# Mutating a nanobody against the molybdopterin synthase catalytic subunit

The target is the molybdopterin synthase catalytic subunit from Verrucomicrobiales.

Target sequence: MHKLDLFLSNKALENTDPEWNPQFGAELIFWGVVRKIEKGKIIKGIEYSSYEDMAYKIAKNMSDEAFTKFGDHNAKIIHRIGFVPVCKPSVVLRVSTPHSKSSYQLSEWYLDKIKNTLPIWKKFI

Starting nanobody, numbered sequentially along the chain: QVQLAETGGGLVQPGGARTLSCAASESISSFFQMGWYRQAPGKPRELVAEIYVKGGLRYGDSLKGRFTISRDNAANTVNLQMNNLAPEDTALYYCNAIYLTPRGSKEYWGQGTQVTVSS

Co-folded model of the target and the binder:
């Protein structure tokens, strides 16, 4: 049992609790927040863009790969598209697992995929 | 038109190692994704490894950590290091590249290079 839901949103991020799975006893939530200083420079925010159809296509295979490595889970990624001002969240990741150890492993794994695999680009403003 | 050229195939003994290289006619940094795929006789083509422009990696499930994909920007190649080769790794190995456009993507394939593992 494994699933990833990816949402690319042009609205301010909200985070609502999922329907809890009776077999999952752990959930980790990560918020990525836009900092004031990036690469030594003061910024107003970050403009995010994406090749959305490709992002959804790549995400479709991610939960299968994650399951092979770490087992059963549900994951949800909501990533903001467009301008995100300083001190506002740009991404939230939720990972629910049967036990806590795999929730840490999967959270780190999914964050790496967001950063290094998904076609989401940023420009400092 | 993008051209991809695979090299490094051939005969290898079980337990041996081999590096495949994929040379591209344009900068490998311009592709969103490059990868290696293989097809054994009578089987569907399967993923071996993918490398994303932002640094992400993906490997096929059956490889058990024996294969490593990497970029060589100086040589303008994407390389596949294969270790501890076995007869089941015998296949035609293809290089693939994906270029993103405003309206979608374009996909390119090489002609393939044969790897044959025999005793």
């Amino acid at each position: 049992m494994h699933k990833l839901d990816l949402f690319l949103s042009n609205k301010a991020l909200e985070n609502t609790d999922p329907e809890w799975n009776p077999q999952f006893g752990a959930e980790l939530i990560f918020w990525g927040v836009v900092r004031k200083i990036e690469k030594g420079k003061i910024i107003k925010g970050i403009e995010y863009s994406s090749y959305e159809d490709m992002a959804y296509k790549i995400a479709k295979n991610m939960s299968d790969e994650a399951f092979t490595k770490f087992g059963d889970h549900n994951a949800k990624i909501i990533h903001r598209i467009g301008f995100v001002p300083v001190c506002k969240p740009s991404v939230v990741l939720r990972v629910s697992t049967p036990h806590s150890k795999s929730s840490y492993q999967l959270s780190e794994w999914y964050l790496d995929k967001i950063k290094n695999t998904l076609p989401i680009w940023k420009k400092f403003i | 038109q993008v051209q991809l050229a695979e090299t490094g195939g051939g005969l290898v003994q079980p337990g041996g190692a081999r590096t495949l290289s994929c040379a591209a006619s344009e900068s490998i940094s311009s592709f969103f994704q490059m990868g290696w795929y293989r097809q054994a006789p009578g089987k569907p083509r399967e993923l071996v490894a993918e490398i994303y422009v932002k640094g992400g990696l993906r490997y096929g499930d059956s490889l058990k950590g024996r294969f490593t994909i990497s970029r060589d920007n100086a040589a303008n190649t994407v390389n596949l290091q294969m270790n501890n080769l076995a007869p089941e790794d015998t296949a035609l190995y293809y290089c693939n590249a994906i270029y993103l456009t405003p309206r979608g993507s374009k996909e390119y394939w090489g002609q393939g290079t044969q790897v044959t593992v025999s005793s």

Every structure described here, and every gain or loss in binding, is a computational estimate rather than a measurement.

## Step 1: G55H

G55H, in the nanobody's CDR2, is expected to reduce affinity sharply relative to the parent, the best design so far and at this point the starting sequence. In the parent, G55 only grazes target N116. With histidine there, the nanobody can no longer be placed reliably on the target.

Glycine takes up little room and allows backbone angles that other residues disfavor, so a side chain here may crowd the interface or distort the loop. The mutation is dropped.

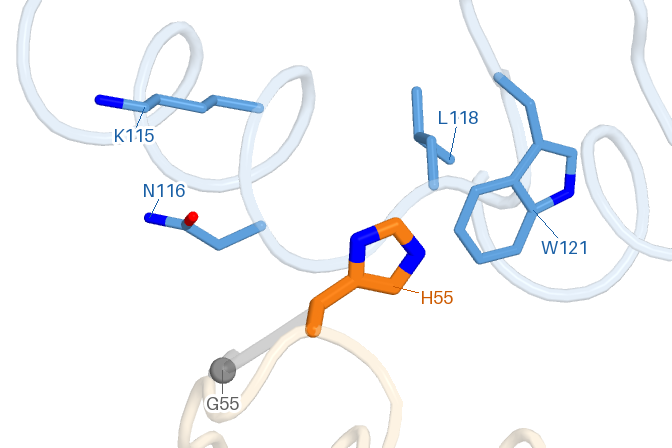
G55H overlaid on the parent's pose near target K115, N116, L118 and W121, with the old side chain in gray, the new one in orange and target residues in blue. The close-ups each come from a single predicted structure, whose polar contacts are dashed; the description keeps to bonds found in a majority of the models.

## Step 2: F32L

With F32L in CDR1, predicted binding is much weaker. The parent's phenylalanine rests against target I58, P119 and W121, a nonpolar patch well suited to a broad aromatic ring. The leucine variant has no dependable bound model.

Leucine is also hydrophobic, but it is smaller and lacks a flat face. The loss suggests that this patch needs the size and shape of the ring as well as its nonpolar character. F32 stays.

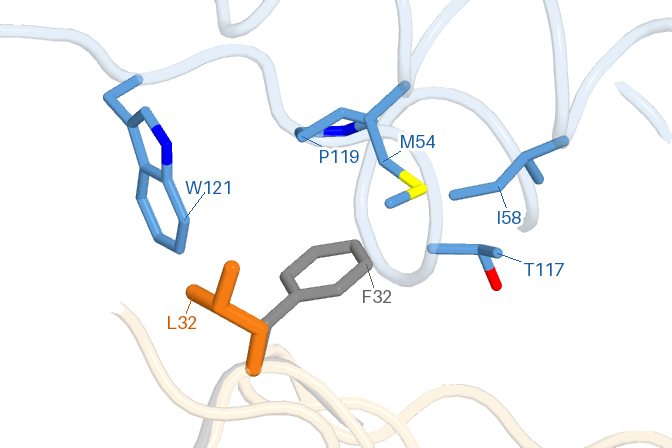
F32L superimposed on the parent's pose, with target M54, I58, T117, P119 and W121.

## Step 3: G55A

G55A adds a single methyl group in CDR2, and computed binding goes down steeply. Where glycine lay lightly against target N116, alanine leaves the whole binding arrangement uncertain.

Since alanine fares as poorly as histidine, the bulk of the imidazole ring is unlikely to be the whole story. The loop probably needs a conformation, or a closeness of approach, that only glycine permits. The parent is unchanged.

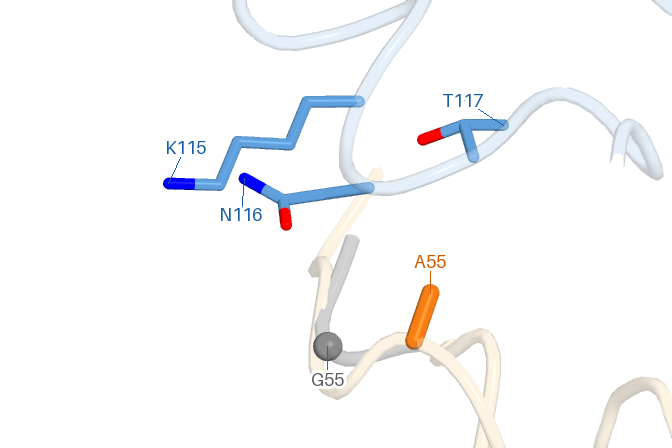
G55A placed on the parent's pose beside target K115, N116 and T117.

## Step 4: R103E

The CDR3 charge reversal R103E is expected to enhance affinity. Neither the arginine nor the glutamate holds a lasting contact with the target. The differences appear in CDR2, where nanobody Y52 now reaches target I58 and nanobody R58 settles against target N61.

No direct contact explains the gain. The target's binding site includes K57, K113 and K115, so a less positive nanobody may suit it better, or the mutation may shift how the loops sit. R103E is carried forward in the new parent.

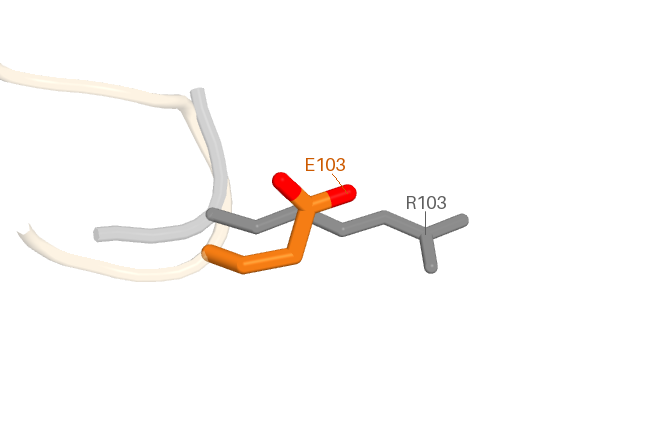
R103E in close-up, with no target residue near enough to be drawn.

## Step 5: R58S

Predicted binding is weaker when R58S shortens this CDR2 side chain. The nanobody's arginine lies against target N61. Serine gives up that contact and instead forms hydrogen bonds with target E65 and K113.

New hydrogen bonds do not guarantee a gain, because polar groups must shed water to make them. The long arginine probably covers this helical surface better, and its charge may complement the nearby E65. The parent keeps R58.

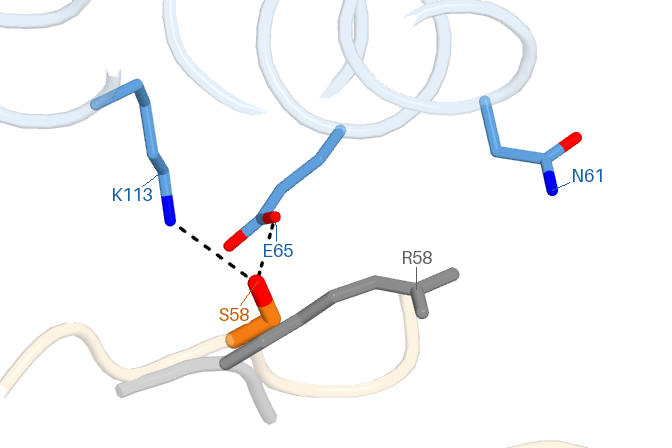
R58S with target N61, E65 and K113.

## Step 6: Y52R

Y52R, also in CDR2, sends computed binding far down. The parent's tyrosine sits against target I58 and T117, whereas the arginine variant yields no trustworthy complex.

Isoleucine and the methyl group of threonine offer a surface that a rigid ring can cover well. Arginine probably fits that surface poorly, and it brings a charge that is costly to bury. The mutation is discarded.

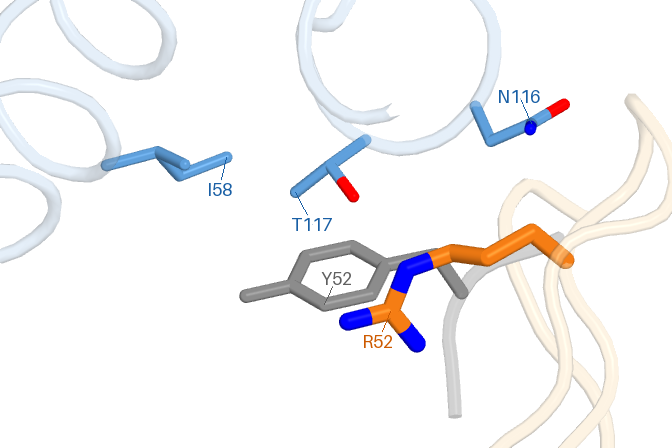
Y52R with target I58, N116 and T117.

## Step 7: Y52K

Y52K is expected to reduce affinity by a wide margin. The tyrosine ring that met target I58 and T117 is gone, and no well-defined binding mode emerges with lysine.

Lysine and arginine both have long aliphatic stretches, yet neither stands in for the ring. Their flexibility and their positive charge could each contribute, and these variants do not separate the two effects. Y52 is retained.

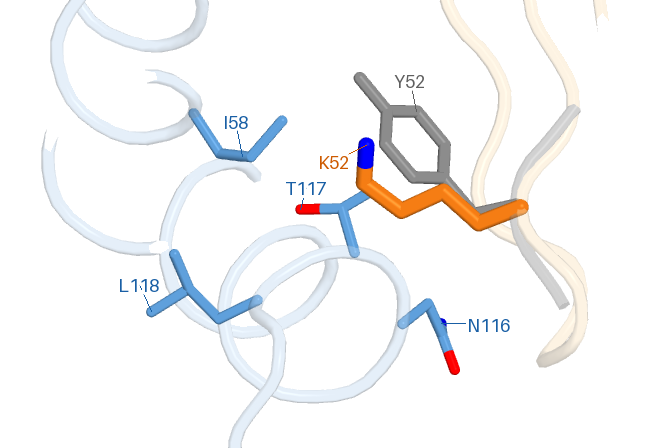
Y52K overlaid on the parent's pose, with target I58, N116, T117 and L118.

## Step 8: Q33L/S105E

Q33L/S105E pairs a CDR1 mutation with one in CDR3, and predicted binding is stronger. Nanobody Q33 only brushed target I58, and L33 has no persistent target contact. Nanobody S105 had marginal contact with target M54, while the longer E105 lies against that methionine and forms a salt bridge with target K57.

Elsewhere in CDR3, the backbones of T101 and G104 gain hydrogen bonds to target Y51. In CDR2, nanobody K54 loses its side-chain contact with target W121.

Glutamate suits this spot chemically, with methylene groups for the methionine and a carboxylate for the lysine. That makes S105E a plausible source of the gain, but neither mutation is tested alone, so the credit belongs to the pair. Both join R103E in the new parent.

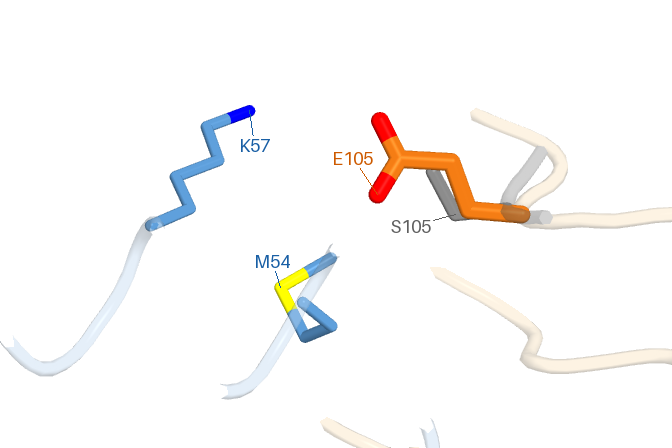
S105E with target M54 and K57.

## Step 9: R58P

Computed binding drops a long way with R58P in CDR2. The arginine's contact with target N61 is removed, and the model no longer settles on a credible complex.

Like serine, proline lacks the reach and charge of arginine. It also restricts the backbone and has no amide hydrogen, which could disturb neighboring G56 and L57, whose backbones bond to the target. That may be why it costs more than serine. The parent stands.

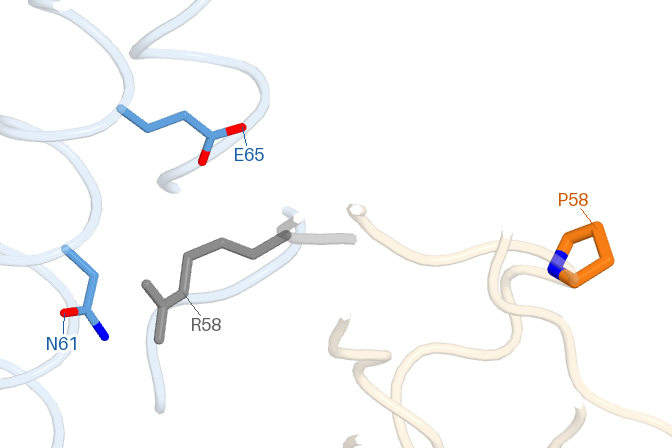
R58P superimposed on the parent's pose near target N61 and E65.

## Step 10: Y52L/G56Q

For the CDR2 double mutation Y52L/G56Q, predicted binding is far weaker. In the parent, Y52 covers target I58 and T117, and G56 makes a backbone-to-backbone hydrogen bond with target N116. The variant's position on the target is too uncertain to assign new contacts.

Leucine removes the aromatic ring, and glutamine adds a side chain where the two backbones meet. Either could be enough to cause the loss, and this step cannot apportion it. Neither mutation is kept.

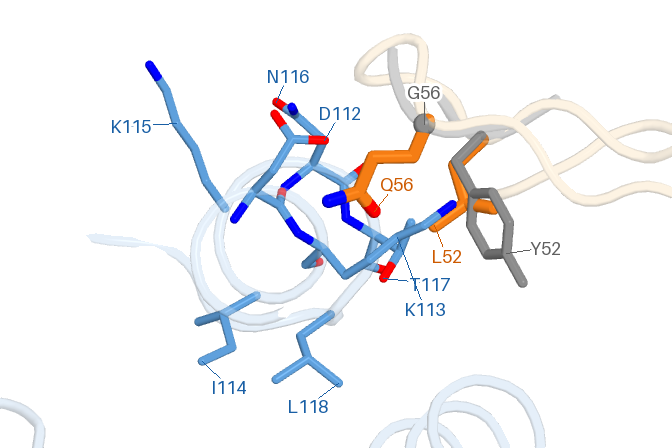
Y52L/G56Q placed on the parent's pose, alongside the target stretch from D112 to L118.

## Step 11: R58S

R58S, now made in the parent that carries Q33L/S105E, is again expected to reduce affinity. The nanobody loses the arginine's contact with target N61, and this time the serine only skims target E65 and K113.

The serine's hydrogen bonds from step 5 do not recur, but the predicted loss does. Seeing it in both backgrounds supports the idea that the long arginine is useful here, and R58 remains.

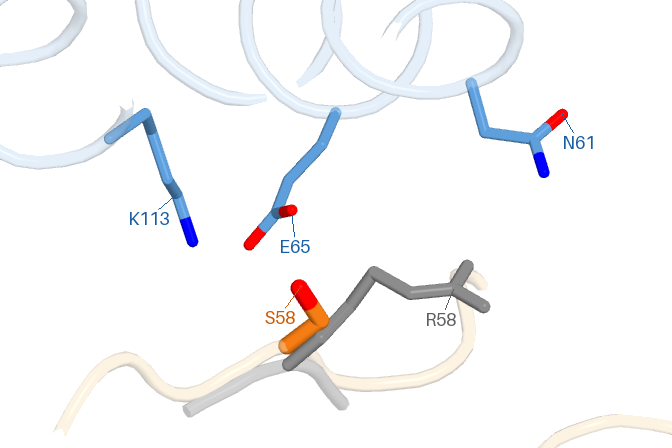
R58S shown with target residues N61, E65 and K113.

## Step 12: Y99L

With Y99L in CDR3, computed binding goes up. Neither tyrosine nor leucine keeps a consistent contact with the target, so the contacts do not account for the result.

Position 99 is next to nanobody L100, which does lie in the interface. A smaller neighbor might help the loop adopt its bound shape, though that is conjecture. Y99L is carried forward into the new parent.

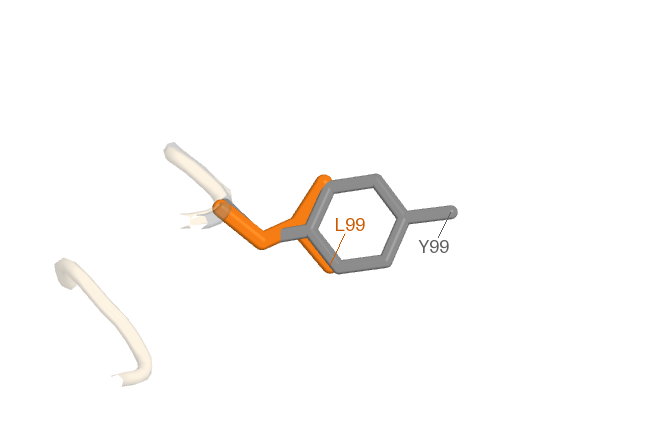
Y99L in close-up, with no target residue within drawing range.

## Step 13: G56L

G56L in CDR2 is expected to reduce affinity greatly. The parent's glycine bonds through its backbone to the backbone of target N116, and with leucine no convincing bound arrangement is found.

In principle leucine can make the same backbone bond. Its side chain, however, may keep the chains apart or disfavor the turn that presents the bonding group. This single mutation shows that replacing G56 can be costly even with Y52 intact. Glycine stays.

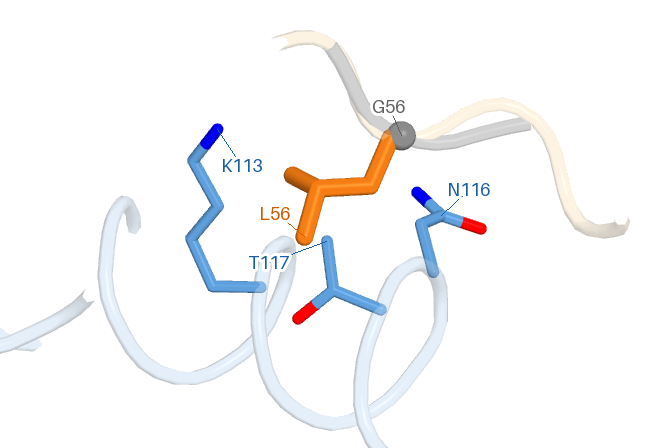
G56L overlaid on the parent's pose near target K113, N116 and T117.

## Step 14: L100I

The conservative CDR3 swap L100I gives weaker predicted binding. In the parent, L100 nestles among target Y51, M54 and W121, but isoleucine touches only Y51. The backbone hydrogen bonds from nanobody T101 and G104 to target Y51 also disappear.

The two residues are isomers, with isoleucine branching closer to the backbone. Leucine's shape seems to let it reach further into this hydrophobic site, which may in turn hold the rest of the loop against Y51. L100 is kept.

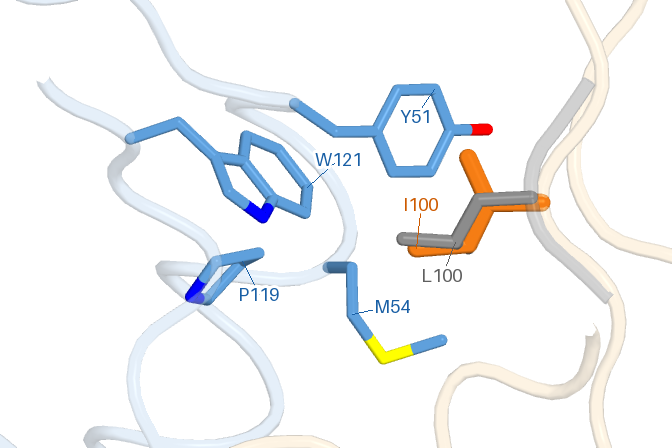
L100I with target Y51, M54, P119 and W121.

## Step 15: G56T

Predicted binding is much weaker with G56T in CDR2. The parent's backbone pairing between G56 and target N116 gives way to a complex that cannot be modelled with any certainty.

Threonine is smaller and more polar than leucine, yet the result is similar. The likely problem is having a side chain at all, as at neighboring G55. The mutation is not adopted.

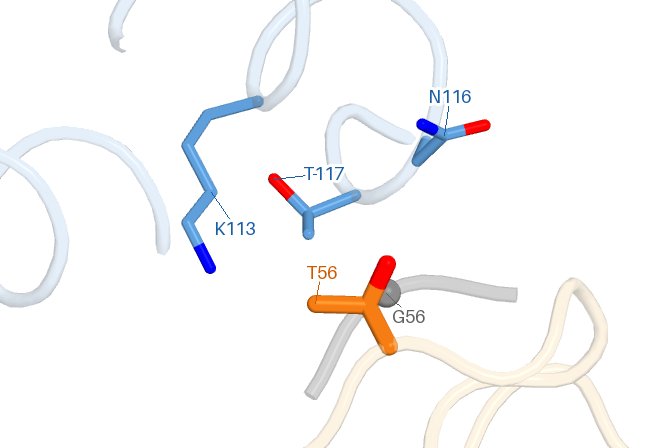
G56T superimposed on the parent's pose beside target K113, N116 and T117.

## Step 16: L100P

L100P in CDR3 brings computed binding down sharply. Proline keeps contact with target Y51 but loses leucine's contacts with target M54 and W121. Nanobody T101, G104 and E105 all lose their backbone hydrogen bonds to target Y51.

As with isoleucine, a side chain that falls short of the hydrophobic site goes together with a loosened loop. Proline's rigid backbone probably adds to the disruption. The parent is retained.

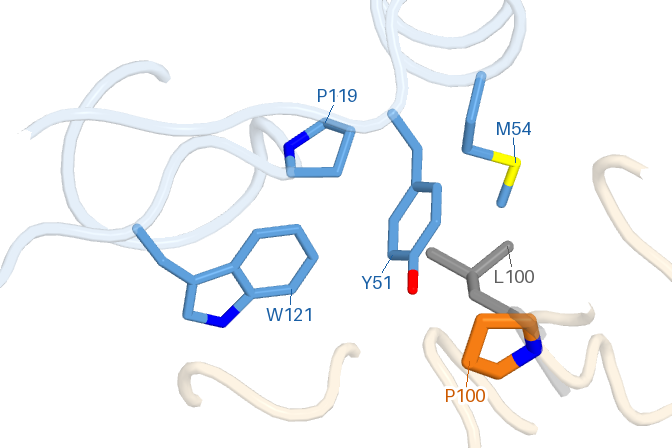
L100P with target Y51, M54, P119 and W121.

## The resulting design and what the target favors

The best design overall is the parent from step 12, carrying Q33L/Y99L/R103E/S105E. Its predicted binding is much stronger than that of the starting nanobody, and its interface is modelled with confidence.

Final sequence: QVQLAETGGGLVQPGGARTLSCAASESISSFFLMGWYRQAPGKPRELVAEIYVKGGLRYGDSLKGRFTISRDNAANTVNLQMNNLAPEDTALYYCNAILLTPEGEKEYWGQGTQVTVSS

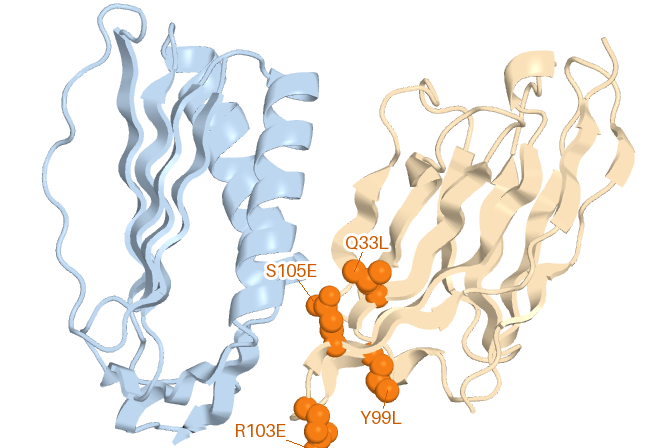
The whole final complex, with the target in pale blue, the nanobody in pale orange and the side chains that differ from the start as orange spheres.

The predictions favor close shape matching over the target's hydrophobic surface. Nanobody F32 covers target M54, I58, P119 and W121, and nanobody Y52 meets target I58 and T117. Both positions do best with their aromatic rings. Position 100 favors leucine, which spans target Y51, M54 and W121.

Along the target's K113 to I120 stretch, the models rely on hydrogen bonds involving backbone. Nanobody K54 bonds to the backbones of target K115, L118 and I120, while nanobody G56 and L57 use their own backbones to bind target N116 and K113, respectively. K54 and L57 are never mutated, so their tolerance is unknown. Glycine is favored at nanobody positions 55 and 56, and a long arginine at 58, against target N61 and E65.

In CDR3, the predictions favor a loop that holds the backbones of T101, G104 and E105 against target Y51. Glutamate at 105, introduced together with L33, complements target M54 and K57. E103 and L99 improve computed binding without steady contacts, so positions outside the interface are worth exploring too.

The changes that the predictions disfavor are side chains at nanobody positions 55 and 56, leucine at 32, positive residues at 52, serine or proline at 58, and isoleucine or proline at 100.